Biochemist: The target is a DNA-binding LytR/AlgR family response regulator from Novosphingobium, possibly just one domain, and the binder is a nanobody.

Target: MIVEDEFLVALQLEDIILDCGYEVVATVPDMASCSAICDAPAVALVDLNLRDGPTGPLIAKMLSERYGTRIIYVTANSGQIGDPAETALGVVHKPFSRAAIEDAIAYALDETRTLRRPFELQQIEQVAFARVA

Starting nanobody: QVQLVESGGGLVQPGGSLRLSCAASGFTLDDYYVNWYRQVPGQGLEWVTSIDPDGREYYADSVKGRFTVSRDNPKSTVSLQMNSLKPEDTGVYYCMALDFTEPFTKHWGQGTQVTVSS

The two are predicted to dock like this:
Amino acid sequence: MIVEDEFLVALQLEDIILDCGYEVVATVPDMASCSAICDAPAVALVDLNLRDGPTGPLIAKMLSERYGTRIIYVTANSGQIGDPAETALGVVHKPFSRAAIEDAIAYALDETRTLRRPFELQQIEQVAFARVA
Amino acid sequence: QVQLVESGGGLVQPGGSLRLSCAASGFTLDDYYVNWYRQVPGQGLEWVTSIDPDGREYYADSVKGRFTVSRDNPKSTVSLQMNSLKPEDTGVYYCMALDFTEPFTKHWGQGTQVTVSS
């Protein structure tokens, strides 16, 4: 599943996923469009800032809690992840390479958890803890 | 008939308070993520706050500490308490209920006007 409001970025992500031989079950540009989801997604690529506001993190939590969807955040350098979804695996920064997305999806789909974390799939850091401390 | 209706909008001075209500009829909100959006003329819809089925509350940074969302599932209502209102809070406020059960469903209210003006 793709959660992205920028049309050309969403098309790029769809193209990468399809070329890997996977199916894109939904592409949504905002929270209200999530009602078009027909099948539970195994993996979602989620941008933080969408056309209705910073609703990406909430969509990720909804998918994680409802379906156990594994979350890959795809965001620009200035993005902040608050409290991450329970099933979140990491962050791929924009602009991204084709290989970075391919490797992140393969990692997310690995049910045995034997693949190594790709370099471009960064672990999520809790910036809020640094501010509080 | 399935319907979602907002109420409680009006004119208020800066620093004032309003309480919006979102009432469901013909269905229950128990399994719904209930969302408040607002629209300023000439701009798109802006997400304001959400409350999940378990009662967890989510807020846009612009309203944190001033707005409180709550749900009353027995009454099929969600409320938005808006305190310390600012002119930039002016807009039409919409309630949207989203459910991820099969079949997936979405309901929008008709909107209620909030005007913050001196």
């Amino acid at each position: 599943m793709i959660v992205e409001d920028e049309f050309l970025v969403a098309l790029q992500l769809e193209d990468i996923i399809l070329d890997c031989g996977y199916e894109v079950v939904a592409t949504v540009p905002d929270m209200a469009s999530c009602s078009a989801i027909c099948d539970a997604p195994a993996v979602a690529l989620v941008d933080l800032n969408l056309r209705d506001g910073p609703t990406g993190p909430l969509i990720a939590k909804m998918l994680s809690e409802r379906y156990g969807t594994r979350i890959i955040y795809v965001t620009a350098n200035s993005g902040q992840i608050g409290d991450p979804a329970e099933t979140a695996l990491g962050v791929v920064h924009k602009p991204f390479s084709r290989a970075a997305i391919e490797d992140a999806i393969a990692y997310a789909l690995d049910e045995t958890r034997t693949l190594r974390r790709p370099f471009e799939l960064q672990q999520i850091e809790q910036v809020a803890f640094a501010r509080v401390a | 008939q399935v319907q979602l209706v907002e109420s409680g909008g009006g004119l208020v001075q800066p620093g004032g308070s309003l309480r919006l209500s979102c009432a469901a009829s013909g269905f229950t909100l128990d399994d719904y993520y209930v969302n408040w959006y607002r629209q300023v003329p000439g701009q798109g819809l802006e997400w304001v706050t959400s409350i999940d089925p378990d009662g967890r509350e989510y807020y846009a940074d612009s309203v944190k500490g001033r707005f409180t969302v709550s749900r009353d599932n027995p009454k099929s209502t969600v409320s938005l308490q808006m305190n310390s209102l600012k002119p930039e809070d002016t807009g039409v406020y919409y309630c949207m209920a989203l459910d991820f059960t099969e079949p997936f469903t979405k309901h929008w209210g008709q909107g209620t006007q909030v005007t913050v003006s001196s």

How do they sit together?

Structural biologist: Structures and outcomes here are model predictions, plausible but never measured. Numbering is sequential along each chain, not by an antibody scheme.

The nanobody covers a mostly helical surface. Its CDR3 lies along target Met31 to Ile37 and reaches Met62, Arg66 and Tyr67. Framework residues Tyr37 and Trp47 hydrogen bond to the target's loop residue Asp52, while Arg56 in CDR2 forms a salt bridge with target Glu65.

Biochemist: What does Ser50 to Ile do in the nanobody's CDR2?

Structural biologist: It is predicted to be severely damaging. Serine only grazes target Met31 and Leu58, and with isoleucine no reliable pose emerges. There may be too little room for a larger side chain.

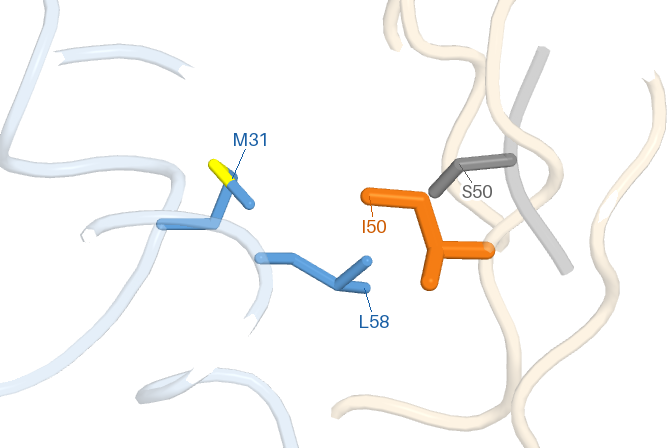
Ser50 to Ile beside target Met31 and Leu58, with the old side chain gray, the new one orange and target residues blue. Each close-up shows one of several predicted models, with close polar atoms joined by dashes; only those that persist from model to model count as bonds in the text.

Biochemist: And Phe104 to Pro, in CDR3?

Structural biologist: This variant ranks far worse. Phenylalanine rests against target Ser35, Ile37 and Tyr67, whereas the proline variant cannot be placed with confidence. In this sequence, the loop may need that aromatic packing.

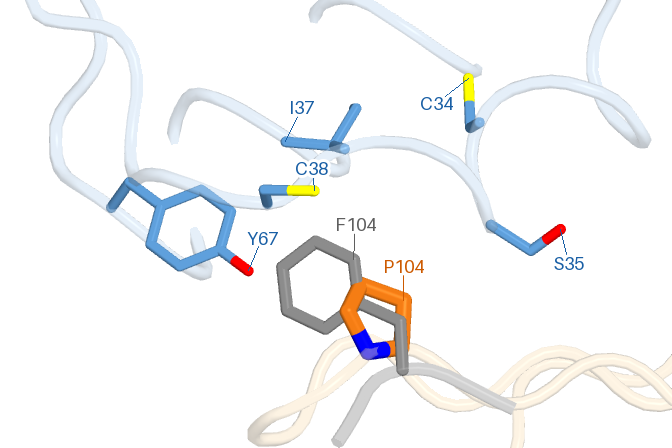
Phe104 to Pro, laid onto the earlier design's pose, with target Cys34, Ser35, Ile37 and Tyr67.

Biochemist: How about Asn35 to Leu, in CDR1?

Structural biologist: Predicted affinity decreases. Asparagine touches target Met31, and although leucine might seem a natural partner for methionine, the pose becomes uncertain. The contacts don't say why. We still have the starting design as the parent sequence, the best so far.

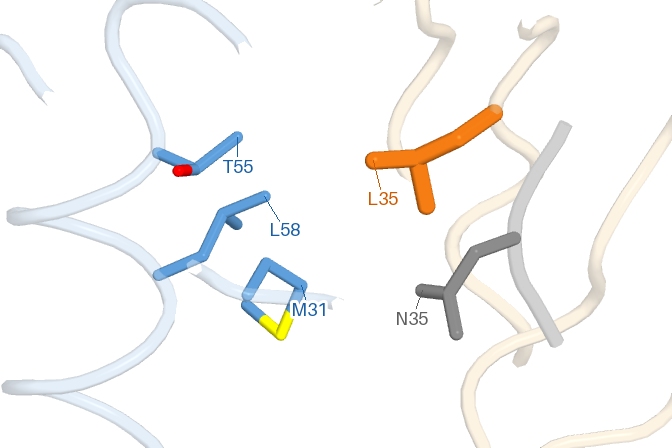
Asn35 to Leu with target Met31, Thr55 and Leu58.

Biochemist: What happens with Lys106 to Leu, in CDR3?

Structural biologist: It is predicted to strengthen binding greatly. Lysine lies against target Ala32 and Ser35 and hydrogen bonds to the Ala32 backbone. Leucine gives up that bond but keeps both packing contacts, and the binder's Phe104 now reaches target Cys34. A nonpolar side chain probably suits these small, uncharged residues because it avoids partly burying a charge. Leu106 joins the parent sequence.

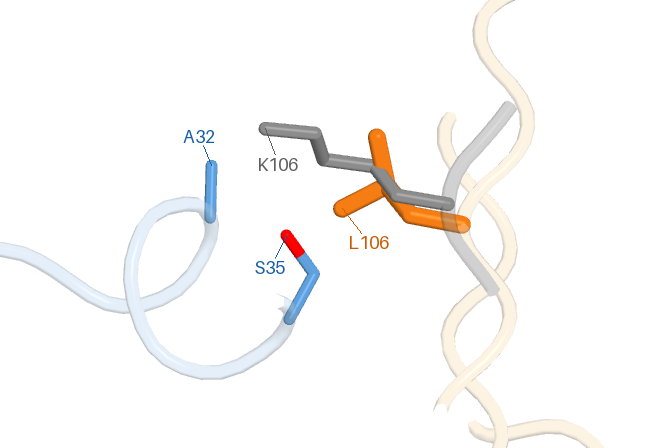
Lys106 to Leu with target Ala32 and Ser35.

Biochemist: Does Asp31 to Arg in CDR1 change anything?

Structural biologist: It is predicted to be neutral. Aspartate just brushes target Arg66, and the arginine variant makes a backbone hydrogen bond to it. Since reversing the charge matters so little, this side chain probably lies at the edge of the interface. Asp31 stays.

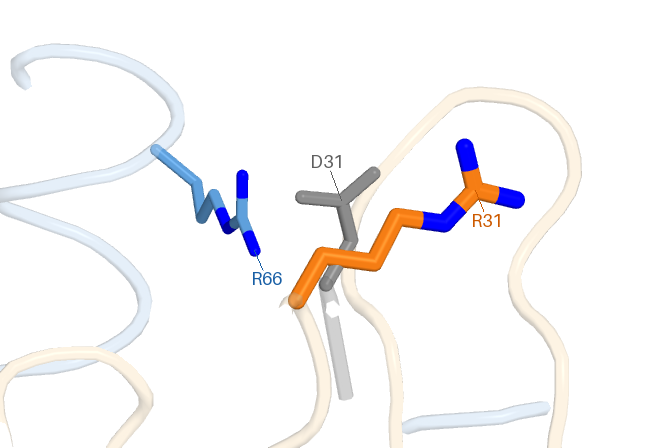
Asp31 to Arg with target Arg66.

Biochemist: What about Tyr33 to Ile, also in CDR1?

Structural biologist: That replacement is predicted to be beneficial. In the parent sequence, tyrosine contacts target Met62 and hydrogen bonds to Glu65. Isoleucine keeps only the Met62 contact. Nearby, the binder's Met96 gains target Met31 and Phe100 gains Ile59, while Asn35 loses Met31 and Leu98 loses Met62. A compact aliphatic group may let the surfaces settle together better, even though the binder's Asp54 now approaches the similarly charged Glu65. Ile33 is carried forward.

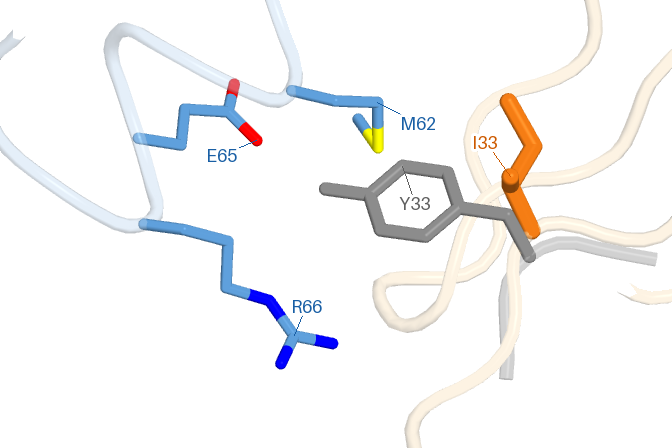
Tyr33 to Ile with target Met62, Glu65 and Arg66.

Biochemist: And Thr101 to Phe, in CDR3?

Structural biologist: It is predicted to be tolerated, ranking about level with the parent sequence. Threonine's hydrogen bond to target Arg66 gives way to ring packing against the same residue. Arginine can accept either partner, so the exchange may be even. Thr101 remains.

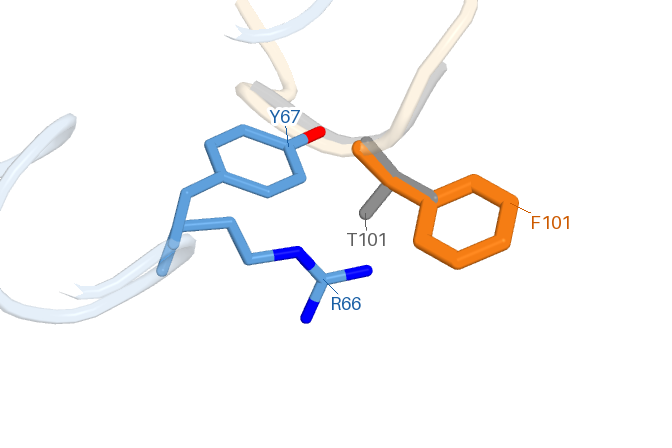
Thr101 to Phe with target Arg66 and Tyr67.

Biochemist: Next door, what does Phe100 to Thr do?

Structural biologist: Predicted affinity falls sharply. Phenylalanine nestles among target Cys34, Ile59, Met62 and Leu63, with a backbone hydrogen bond to Tyr67. Threonine merely skims Arg66, and the binder's Arg56 trades its salt bridge with target Glu65 for one with Asp83. The ring appears to be a hydrophobic anchor that a small polar group cannot replace.

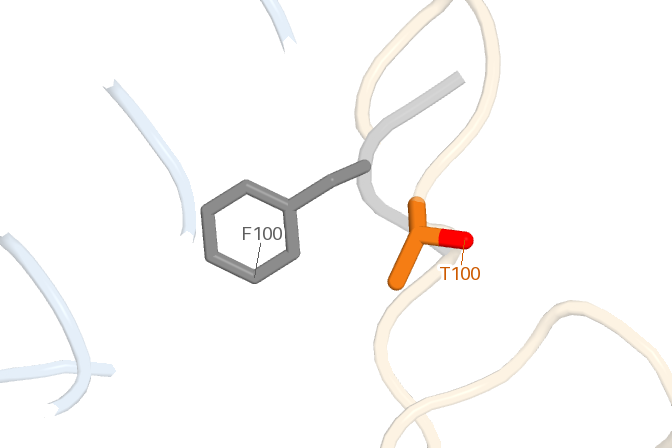
Phe100 to Thr, with the old binder laid onto the new pose.

Biochemist: How does Phe104 to Pro fare in the current parent sequence?

Structural biologist: Here it is predicted to be advantageous. Phenylalanine touches target Cys34, Ser35, Ile37, Leu63 and Tyr67, and proline keeps only Ser35 and Ile37. But the binder's Phe100 now packs against Tyr67, Thr101 makes a backbone hydrogen bond to it, and Trp108 reaches target Ala32, although a few other contacts go.

Proline restricts the backbone and may hold the loop in a useful shape. It was damaging before Leu106 and Ile33 arrived, so its effect depends on the surrounding sequence. Pro104 enters the parent sequence.

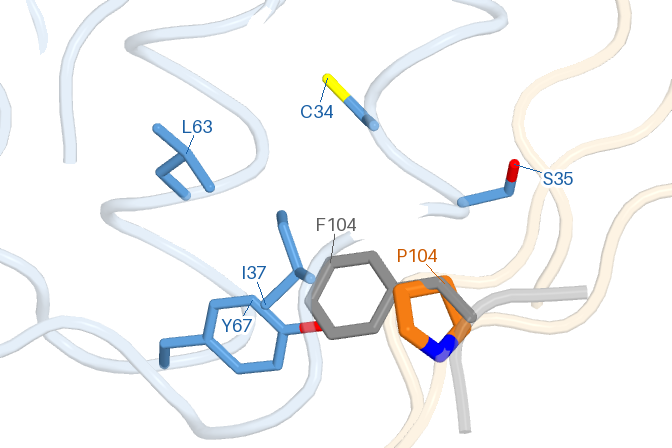
Phe104 to Pro with target Cys34, Ser35, Ile37, Leu63 and Tyr67.

Biochemist: Then what about Pro104 to Trp?

Structural biologist: It is predicted to be strongly deleterious. Tryptophan keeps proline's contacts with target Ser35 and Ile37, adds Cys34, Leu63 and Tyr67, and hydrogen bonds to Tyr67. Elsewhere, the binder's Asp31, Pro53 and Met96 lose their contacts with target Arg66, Met62 and Met31, respectively. The bulky ring may gain local packing at the expense of the wider fit.

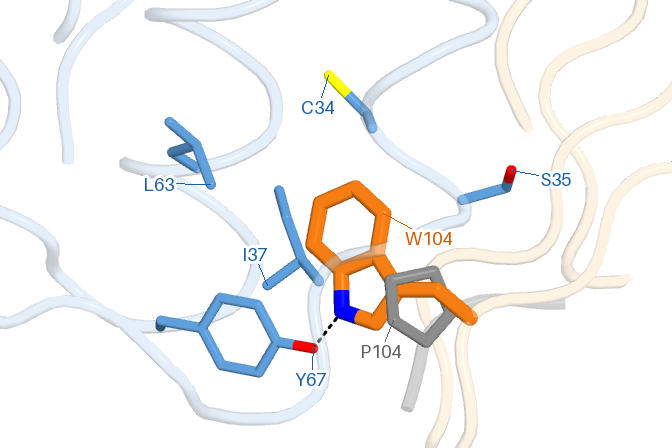
Pro104 to Trp with target Cys34, Ser35, Ile37, Leu63 and Tyr67.

Biochemist: Back in CDR2, how does Ser50 to Tyr rank?

Structural biologist: Much worse. Where serine hardly reaches target Leu58, tyrosine presses against Met31, Thr55 and Leu58 and hydrogen bonds to the Pro54 backbone. However, the binder's Tyr37 loses its packing against target Asp52, and Trp47 loses its backbone hydrogen bond there. As with isoleucine, I infer crowding, here disturbing the framework's hold on the target loop.

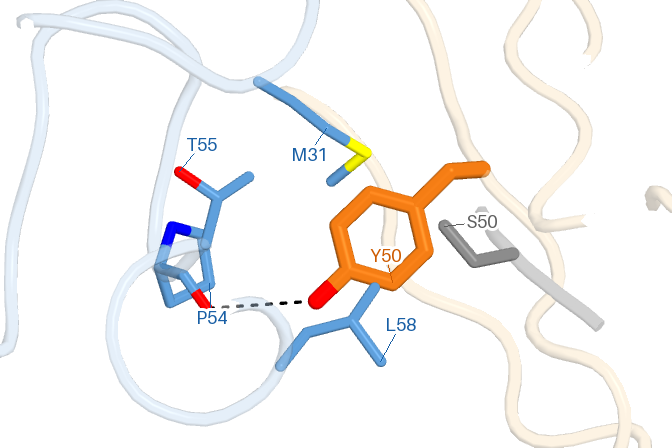
Ser50 to Tyr with target Met31, Pro54, Thr55 and Leu58.

Biochemist: What follows from Leu106 to Lys, restoring the original residue?

Structural biologist: It is predicted to weaken binding substantially. Leucine sits against target Ser35, and with lysine there is no dependable pose. Both variants combining Lys106 with Pro104 behave this way, with or without Ile33, which suggests that the proline's benefit relies on Leu106.

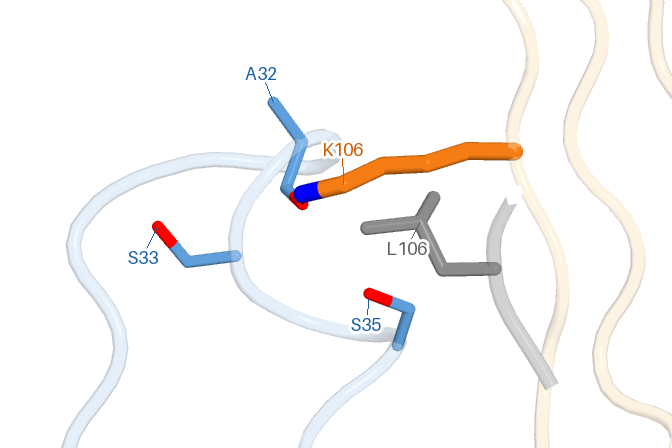
Leu106 to Lys with target Ala32, Ser33 and Ser35.

Biochemist: And Tyr58 to Met, in CDR2?

Structural biologist: Predicted affinity drops steeply. The binder's tyrosine lies against the target's Leu58. With methionine the pose shifts, and this position meets target Phe119, Glu120 and Gln122 instead. Framework contacts with target Asp52 are lost too. A flexible chain may not position the nanobody as a flat ring does.

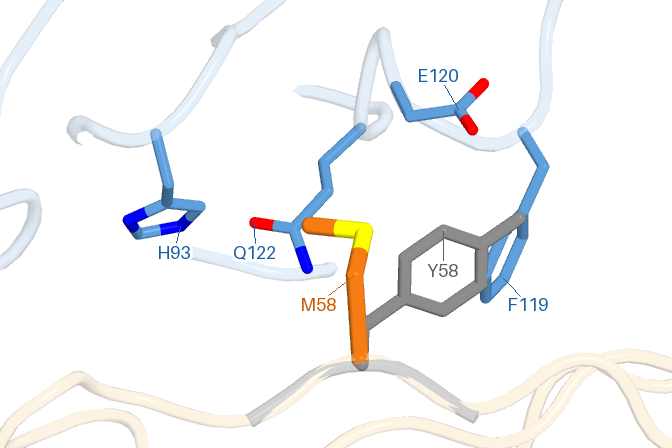
Tyr58 to Met, with the old binder laid onto the new pose, and target His93, Phe119, Glu120 and Gln122.

Biochemist: What does Pro104 to Asp do?

Structural biologist: The variant ranks worse. Proline's packing against target Ser35 and Ile37 gives way to a hydrogen bond between the backbones of Asp104 and Ser35. The binder's Asp31 and Pro53 also lose their target contacts, though others form. Aspartate lacks proline's rigidity, and its charge probably suits the nonpolar Ile37 poorly.

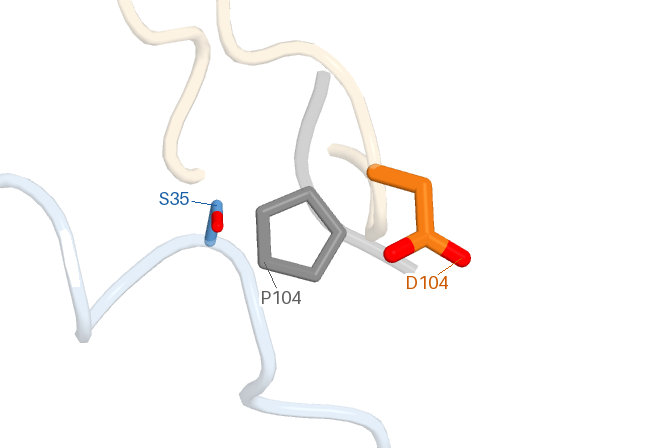
Pro104 to Asp, with the old binder laid onto the new pose, and target Ser35.

Biochemist: How about Tyr58 to Ile?

Structural biologist: It is predicted to be highly damaging. Like tyrosine, isoleucine touches target Leu58, yet the nanobody shifts. Tyr37 and Trp47 lose contacts with target Asp52, and Met96 loses target Met31. Together with the methionine variant, this suggests that hydrophobicity alone is not enough, and that tyrosine's shape or hydroxyl matters.

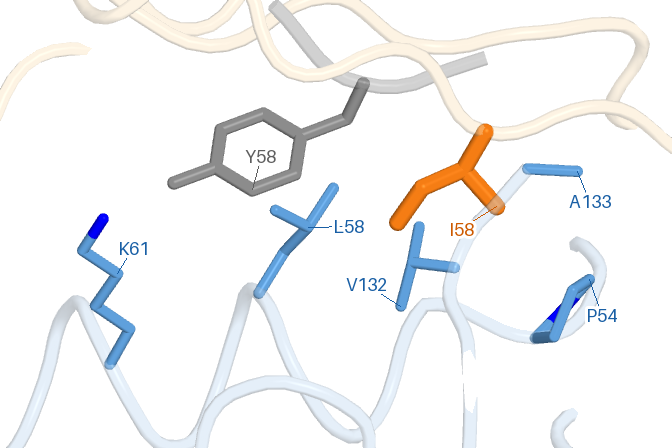
Tyr58 to Ile with target Pro54, Leu58, Lys61, Val132 and Ala133.

Biochemist: Which design is best overall?

Structural biologist: The one combining Lys106 to Leu, Tyr33 to Ile and Phe104 to Pro. It ranks far better than the start, and its predicted interface is confident.

Final nanobody: QVQLVESGGGLVQPGGSLRLSCAASGFTLDDYIVNWYRQVPGQGLEWVTSIDPDGREYYADSVKGRFTVSRDNPKSTVSLQMNSLKPEDTGVYYCMALDFTEPPTLHWGQGTQVTVSS

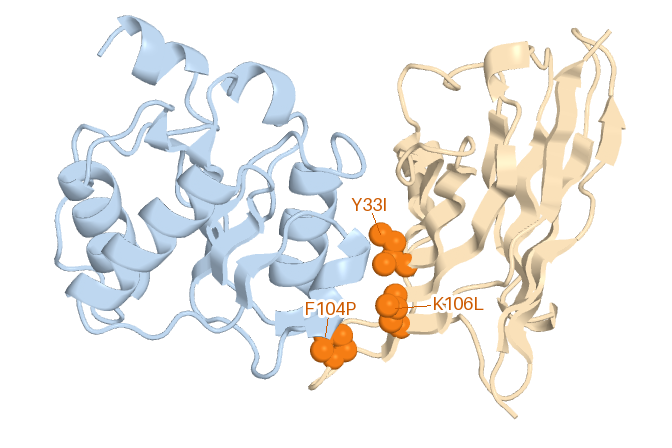
The whole final complex, with the target pale blue, the binder pale orange and side chains that differ from the start as orange spheres.

Biochemist: So what does this target want from a binder?

Structural biologist: The predictions favor a large hydrophobic anchor, Phe100, among target Cys34, Ile37, Met62, Leu63, Arg66 and Tyr67. They favor compact nonpolar residues around it: Ile33 against target Met62, Leu106 against Ser35 and, with that leucine present, Pro104 against Ser35 and Ile37.

On the other side, they favor keeping the binder's Asn35, a small residue at 50, and tyrosine at 58 against target Leu58. Framework Tyr37 and Trp47 are never varied, but several poorly ranked variants lose their contacts with target Asp52. Binder positions 31 and 101, near target Arg66, appear more permissive.

The predictions argue against bulk at binder position 50, a small polar residue at 100, tryptophan or aspartate at 104, lysine at 106 and an aliphatic replacement at 58. Extra contacts at one position seem to be worth little if they disturb the rest of the interface.